# Fitting a nanobody to the strands and helix of RusA

A protein surface that mixes hydrocarbon side chains with polar groups poses a double problem: a binder must cover the greasy parts closely without stranding hydrogen-bonding groups away from water. The site studied here, on the crossover junction endodeoxyribonuclease RusA from Pseudomonas sp. RIT 411, spread such a mixture over strands, loops and a helical face.

Target sequence: MTEILLPWPPSNNTYYRRVGAKTLISEKGRQYTRVVTQLCVVAKLARRDGRLQVVITACPPDRRQRDLDNMLKGLLDALTHGGAWIDDSQIDDLRIVRGPVTAGGTVSIQIEEISA

Starting nanobody: DVQLVESGGGLVQPGGSLRLSCAASESNFASNIMAWYRQGPGEQRELVAVIWPNGATQYADSVKGRFTISRDNAKNMVYLLMSNLRPEDTAVYYCNRLDGGPWGQGTQVTVSS

All structures and effects on binding described here were computed by a predictive model, not measured in a laboratory. Numbering runs sequentially along each chain, without an antibody scheme.

Initially, binder Ile33, Trp52 and Gln58 lay against the target's strands, while binder Tyr37, Leu47 and Leu98 met its helix. Binder Asp61 rested on target Lys44. Each mutant was made from the best nanobody so far, called the incumbent, and compared with it.

## CDR2 and the helical face

The swap P53I replaced a CDR2 proline that had no consistent contact with the target. The modelled interface was essentially unchanged, and proline stayed. Isoleucine only grazed target Ala103 and Gly104, probably burying too little surface to matter.

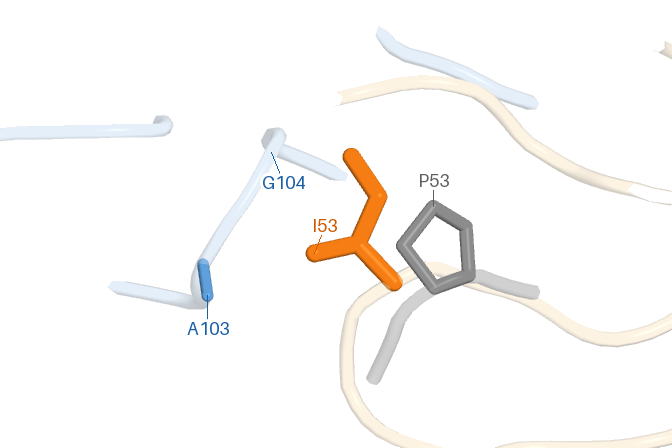
P53I beside target Ala103 and Gly104, with the old side chain gray, the new one orange and target residues blue. In every panel, a dashed line is a polar contact in that particular model; the description keeps to bonds found in a majority of the models.

V50Y put tyrosine in place of a CDR2 valine that brushed target Leu39. The modelled interface deteriorated sharply, and the swap was discarded. No reliable binding arrangement emerged, perhaps because the ring needed more room than this position offered.

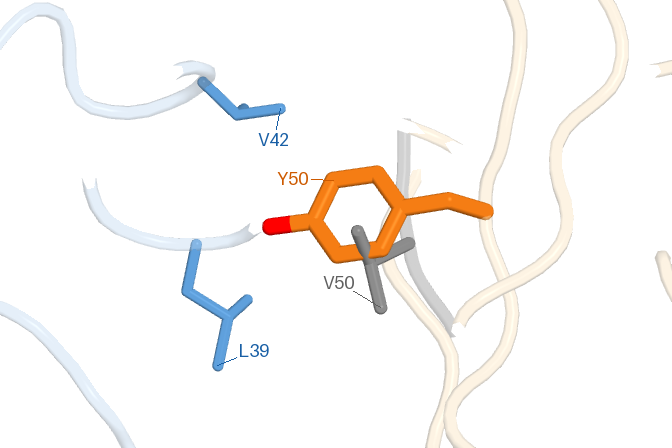
V50Y with target Leu39 and Val42.

In CDR3, L98S changed a leucine that packed against target Val35 and Leu39 and made a backbone hydrogen bond to target Gln38. This was expected to hurt greatly, so leucine remained. The mutant could not be placed with confidence. Small, polar serine presumably could not cover the helix's hydrophobic patch.

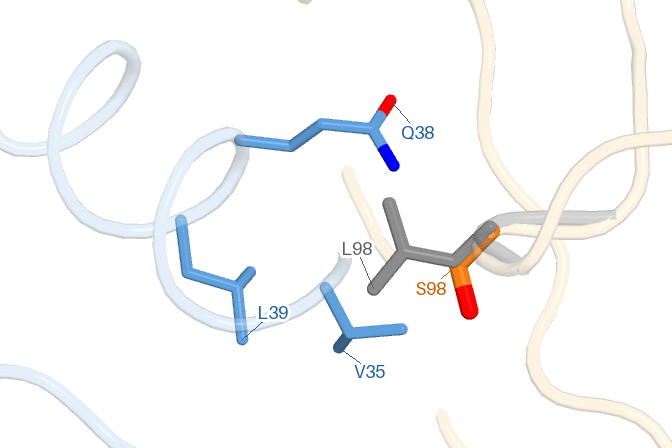
L98S laid onto the earlier design's pose, with target Val35, Gln38 and Leu39.

## The strand surface and its neighboring loop

One mutant combined W52F and Y59W in CDR2 with D99A in CDR3. Binder Trp52 had covered target Leu5, Leu6, Pro7 and Thr106, binder Tyr59 had skimmed target Val42, and binder Asp99 had just reached target Gln31 and Val35. The modelled interface improved, and all three swaps entered the incumbent. Phe52 and Trp59 kept their predecessors' contacts, while Ala99 settled against target Arg34 and Val35 and made a backbone hydrogen bond to target Gln31. Removing a charge beside valine may have allowed a closer approach, but no single swap could be credited.

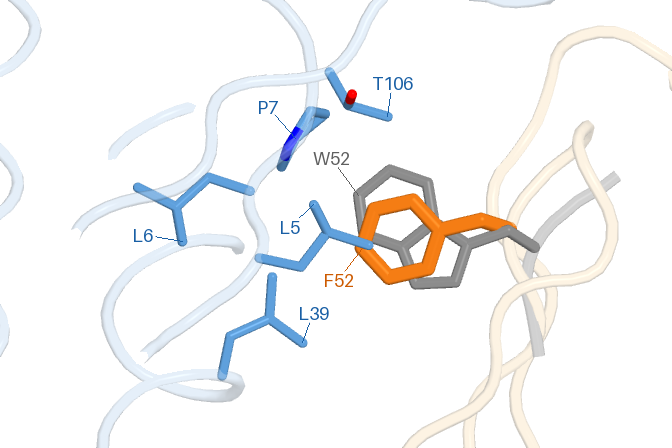
W52F among target Leu5, Leu6, Pro7, Leu39 and Thr106.

N54S shortened a CDR2 asparagine resting on target Thr102. It was expected neither to help nor to hurt, and was not kept. Serine touched target Thr102 and Ala103 only lightly, suggesting that close packing here contributed little.

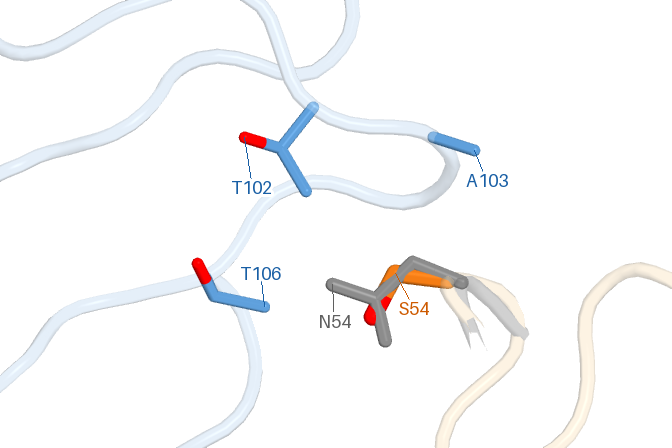
N54S near target Thr102, Ala103 and Thr106.

F52R, N54L and A99L together altered the ring on the target's strands, the asparagine on target Thr102 and the alanine against the helix. Severe deterioration of the modelled interface left the incumbent in place. With no dependable complex to inspect, the cause was uncertain. A charge on the hydrophobic strands was plausible, although either leucine could have contributed.

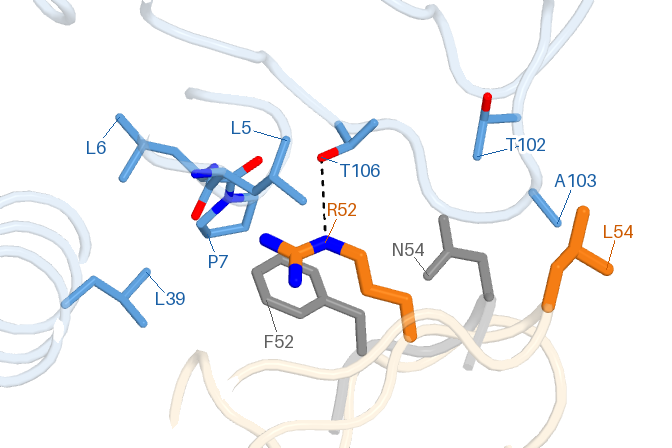
F52R and N54L with target Leu5, Leu6, Pro7, Thr102 and Thr106.

## CDR1 and CDR2 around target Pro7

I33L exchanged the CDR1 isoleucine on target Pro7 for its isomer. The swap was expected to help, and this mutant became the incumbent. Leucine still lay on the proline, but distant contacts shifted. Binder Leu98 gained a backbone hydrogen bond to target Gln38, on which binder Tyr37 stopped packing. Binder Ala99 moved its backbone hydrogen bond from target Gln31 to Arg34 and lost its packing on that arginine. Leucine's different branching may have let the whole nanobody sit more comfortably.

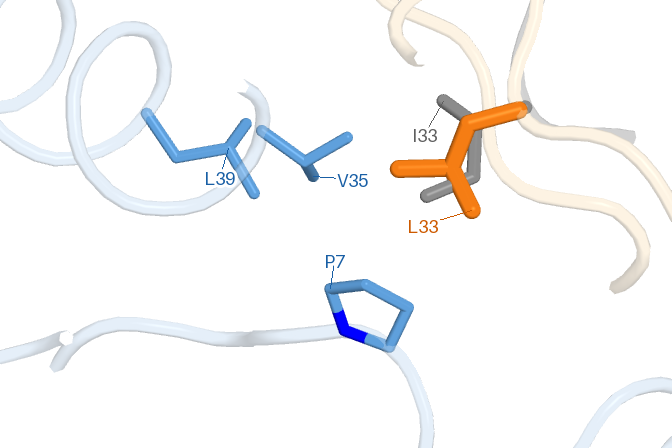
I33L with target Pro7, Val35 and Leu39.

F52M substituted a flexible chain for the ring spanning target Leu5, Leu6, Pro7 and Thr106. The modelled interface deteriorated, and phenylalanine was retained. Methionine held only target Leu5 and Pro7, suggesting that hydrophobicity could not replace a broad, flat face.

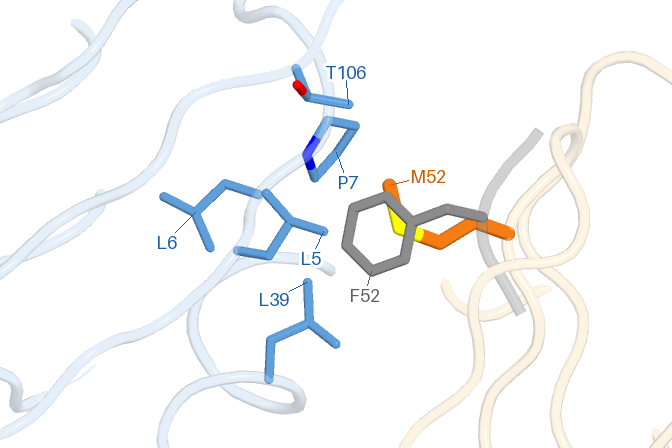
F52M among target Leu5, Leu6, Pro7, Leu39 and Thr106.

L33F, P53V and Q58T came together. Binder Leu33 had rested on target Pro7, binder Pro53 now lay on target Gly104, and CDR2's Gln58 had grazed target Leu5, Leu39 and Val42. The combination was expected to hurt badly and was dropped. Phe33 kept the proline contact, but Val53 and Thr58 made only glancing ones. Binder Phe52 lost its packing on target Pro7 and Thr106, as did binder Val50 on target Leu39. The added ring may have displaced its neighbors, though its effect was not isolated.

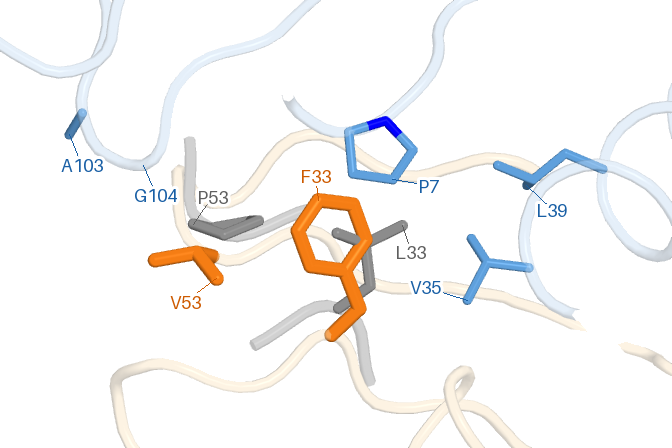
L33F and P53V with target Pro7, Val35, Leu39, Ala103 and Gly104.

L33Y changed only the leucine on target Pro7. The modelled interface deteriorated greatly, so leucine stayed. Tyrosine kept that contact and hydrogen-bonded to the backbone of target Trp8, Gly104 and Gly105, while binder Gln58 and Ala99 gained packing. However, binder Val50 lost its hold on target Leu39, and binder Leu98 lost both packing and its hydrogen bond with target Gln38. Accommodating the ring apparently cost more at the helix than the new bonds repaid.

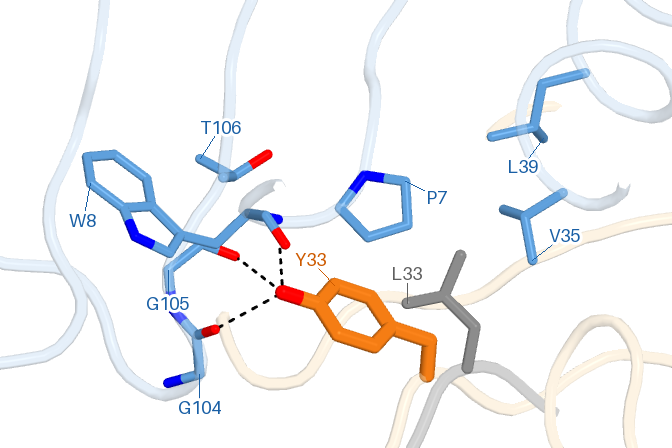
L33Y with target Pro7, Trp8, Leu39, Gly104 and Gly105.

## Between the strands and the helix

A56V enlarged a CDR2 alanine that just reached target Leu5. The modelled interface held level, and the incumbent stood. Valine did pack on that leucine, so added contact alone brought no predicted benefit.

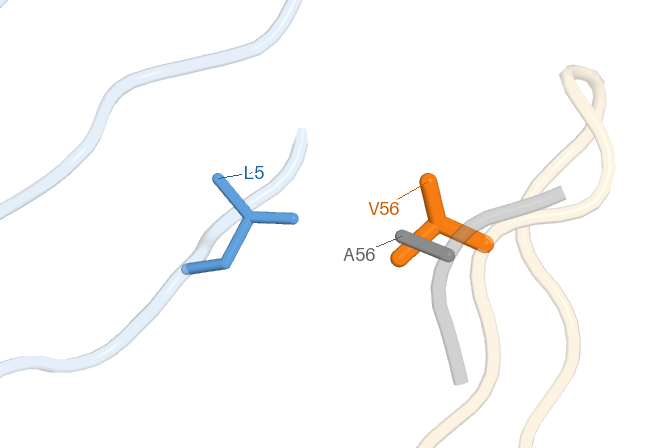
A56V beside target Leu5.

With L98F, a ring replaced the leucine covering target Val35, Gln38 and Leu39. The swap was expected to hurt and was set aside. Phenylalanine covered the same residues, but target Gln38 lost its hydrogen bonds with both binder residue 98 and binder Tyr37. The extra bulk probably disturbed their geometry.

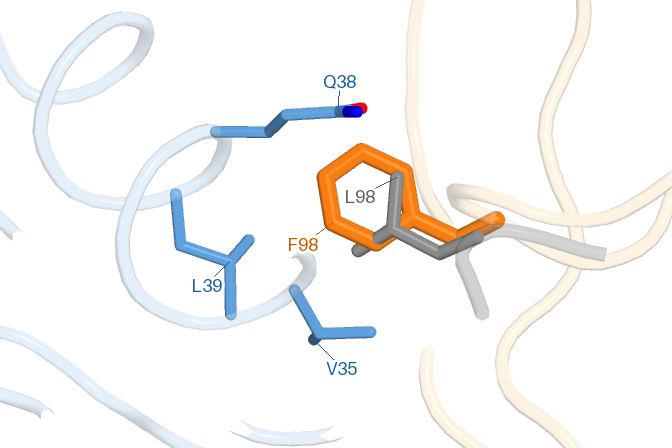
L98F against target Val35, Gln38 and Leu39.

Q58I replaced the glutamine lying loosely by target Leu5, Leu39 and Val42. Here the modelled interface improved, and Ile58 joined the incumbent. It touched the same residues just as lightly, so contacts did not explain the gain. A hydrocarbon may simply have suited these nonpolar surroundings better than an amide.

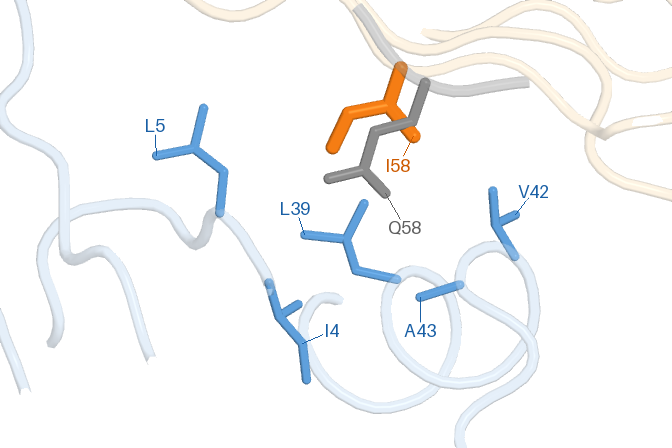
Q58I with target Ile4, Leu5, Leu39, Val42 and Ala43.

L33W, F52L and I58L changed the leucine on target Pro7, the ring across the strands and the lightly engaged isoleucine. The modelled interface deteriorated steeply, and none was kept. Trp33 took over target Leu5, Leu6, Pro7 and Thr106, while binder Leu52 merely brushed target Leu5 and binder Leu58 skimmed target Leu39. Binder Val50 and Pro53 lost packing, and binder Asn54 lost a hydrogen bond to target Thr102. Covering the strands from CDR1 seemingly unseated CDR2.

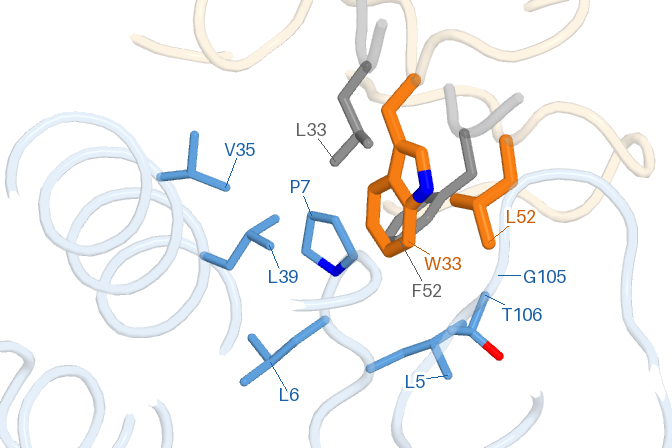
L33W and F52L with target Leu5, Leu6, Pro7 and Thr106.

Another mutant carried I58R, L98K and A99P. Binder Ile58 had bordered target Leu5, Leu39 and Val42, binder Leu98 had gripped the helix, and binder Ala99 had made a backbone hydrogen bond to target Arg34. These swaps were expected to hurt severely and were rejected. Arg58 packed on target Leu5, and Pro99 traded the hydrogen bond for packing on target Val35, but Lys98 found no lasting contact. Losing the leucine was a likely cause, consistent with L98S, though not separable from the other changes.

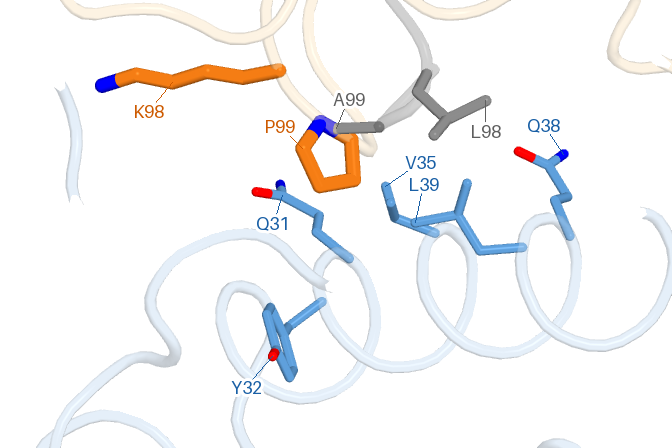
A99P and L98K with target Gln31, Tyr32, Val35, Gln38 and Leu39.

F52I placed a branched aliphatic residue where the ring had covered target Leu5, Leu6, Pro7 and Thr106. The modelled interface deteriorated drastically, and phenylalanine remained. No trustworthy placement was found. As with methionine, the likely deficit was an aromatic face.

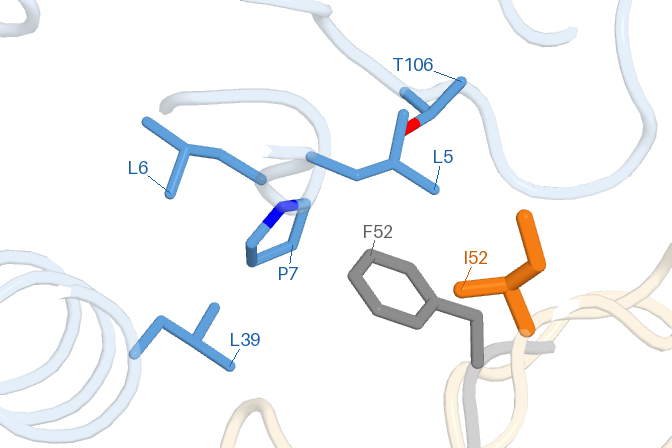
F52I among target Leu5, Leu6, Pro7, Leu39 and Thr106.

## The margins of the helical face

W59Y restored the original residue where tryptophan skimmed target Val42. Little changed in the modelled interface, and the incumbent kept Trp59. Tyrosine made the same faint contact, suggesting that the earlier gain owed more to W52F, D99A or both.

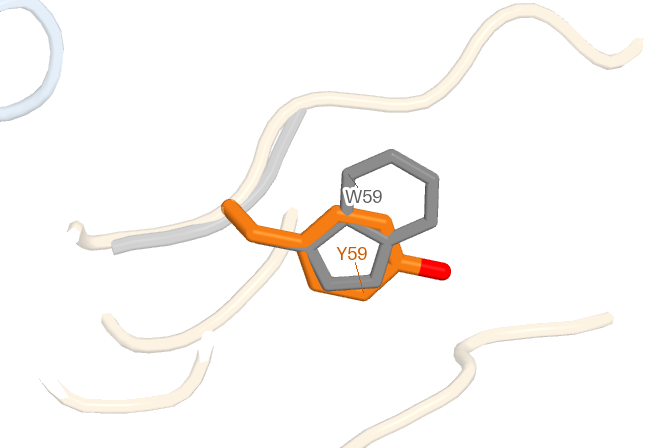
W59Y, with no target residue near enough to be drawn.

G100W added a large side chain to a CDR3 glycine that had no stable target contact. It was expected to hurt, and glycine stayed. Tryptophan packed on target Gln31 and binder Tyr37 on target Gln38, but binder Ala99 lost its backbone hydrogen bond to target Arg34. Glycine's flexibility may have supported that bond.

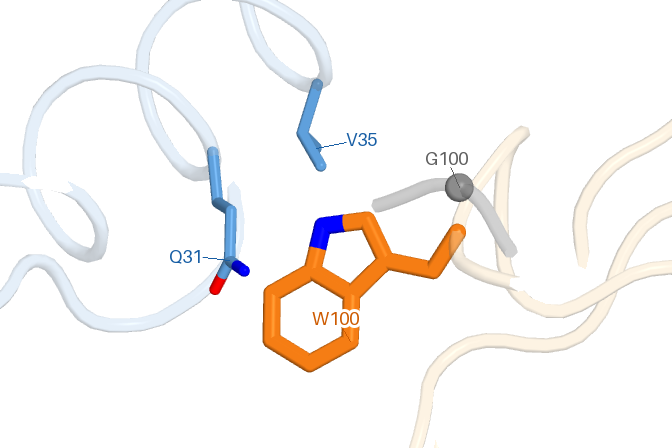
G100W near target Gln31 and Val35.

## The whole interface

The best design carried I33L, W52F, Q58I, Y59W and D99A. Its modelled interface was greatly improved over the start and was predicted with confidence.

Its sequence was: DVQLVESGGGLVQPGGSLRLSCAASESNFASNLMAWYRQGPGEQRELVAVIFPNGATIWADSVKGRFTISRDNAKNMVYLLMSNLRPEDTAVYYCNRLAGGPWGQGTQVTVSS

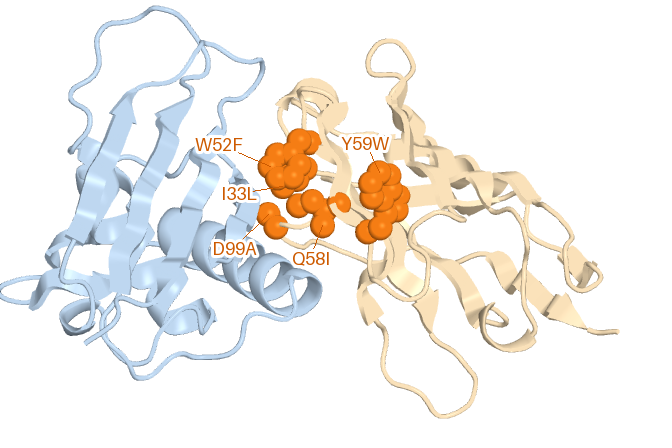
The final complex, with the target pale blue, the binder pale orange and side chains that differ from the start as orange spheres.

The predictions favored two anchors on the binder: an aromatic residue at 52, covering target Leu5, Leu6, Pro7 and Thr106, and leucine at 98, fitting target Val35, Gln38 and Leu39. Around them they favored binder Leu33 on target Pro7, compact Val50 on target Leu39, and nonpolar Ile58. Small binder residues at 99 and 100 accompanied a backbone hydrogen bond to target Arg34. The framework, never varied, supplied a hydrogen bond from Tyr37 to target Gln38, packing from Leu47, and a salt bridge from Asp61 to target Lys44.

Binder positions 53, 54, 56 and 59 tolerated the single swaps tried. The predictions disfavored aromatic rings at binder positions 33, 50, 98 and 100, a polar residue at 98, and loss of the ring at 52. New contacts were not expected to help when they came at the expense of the anchors.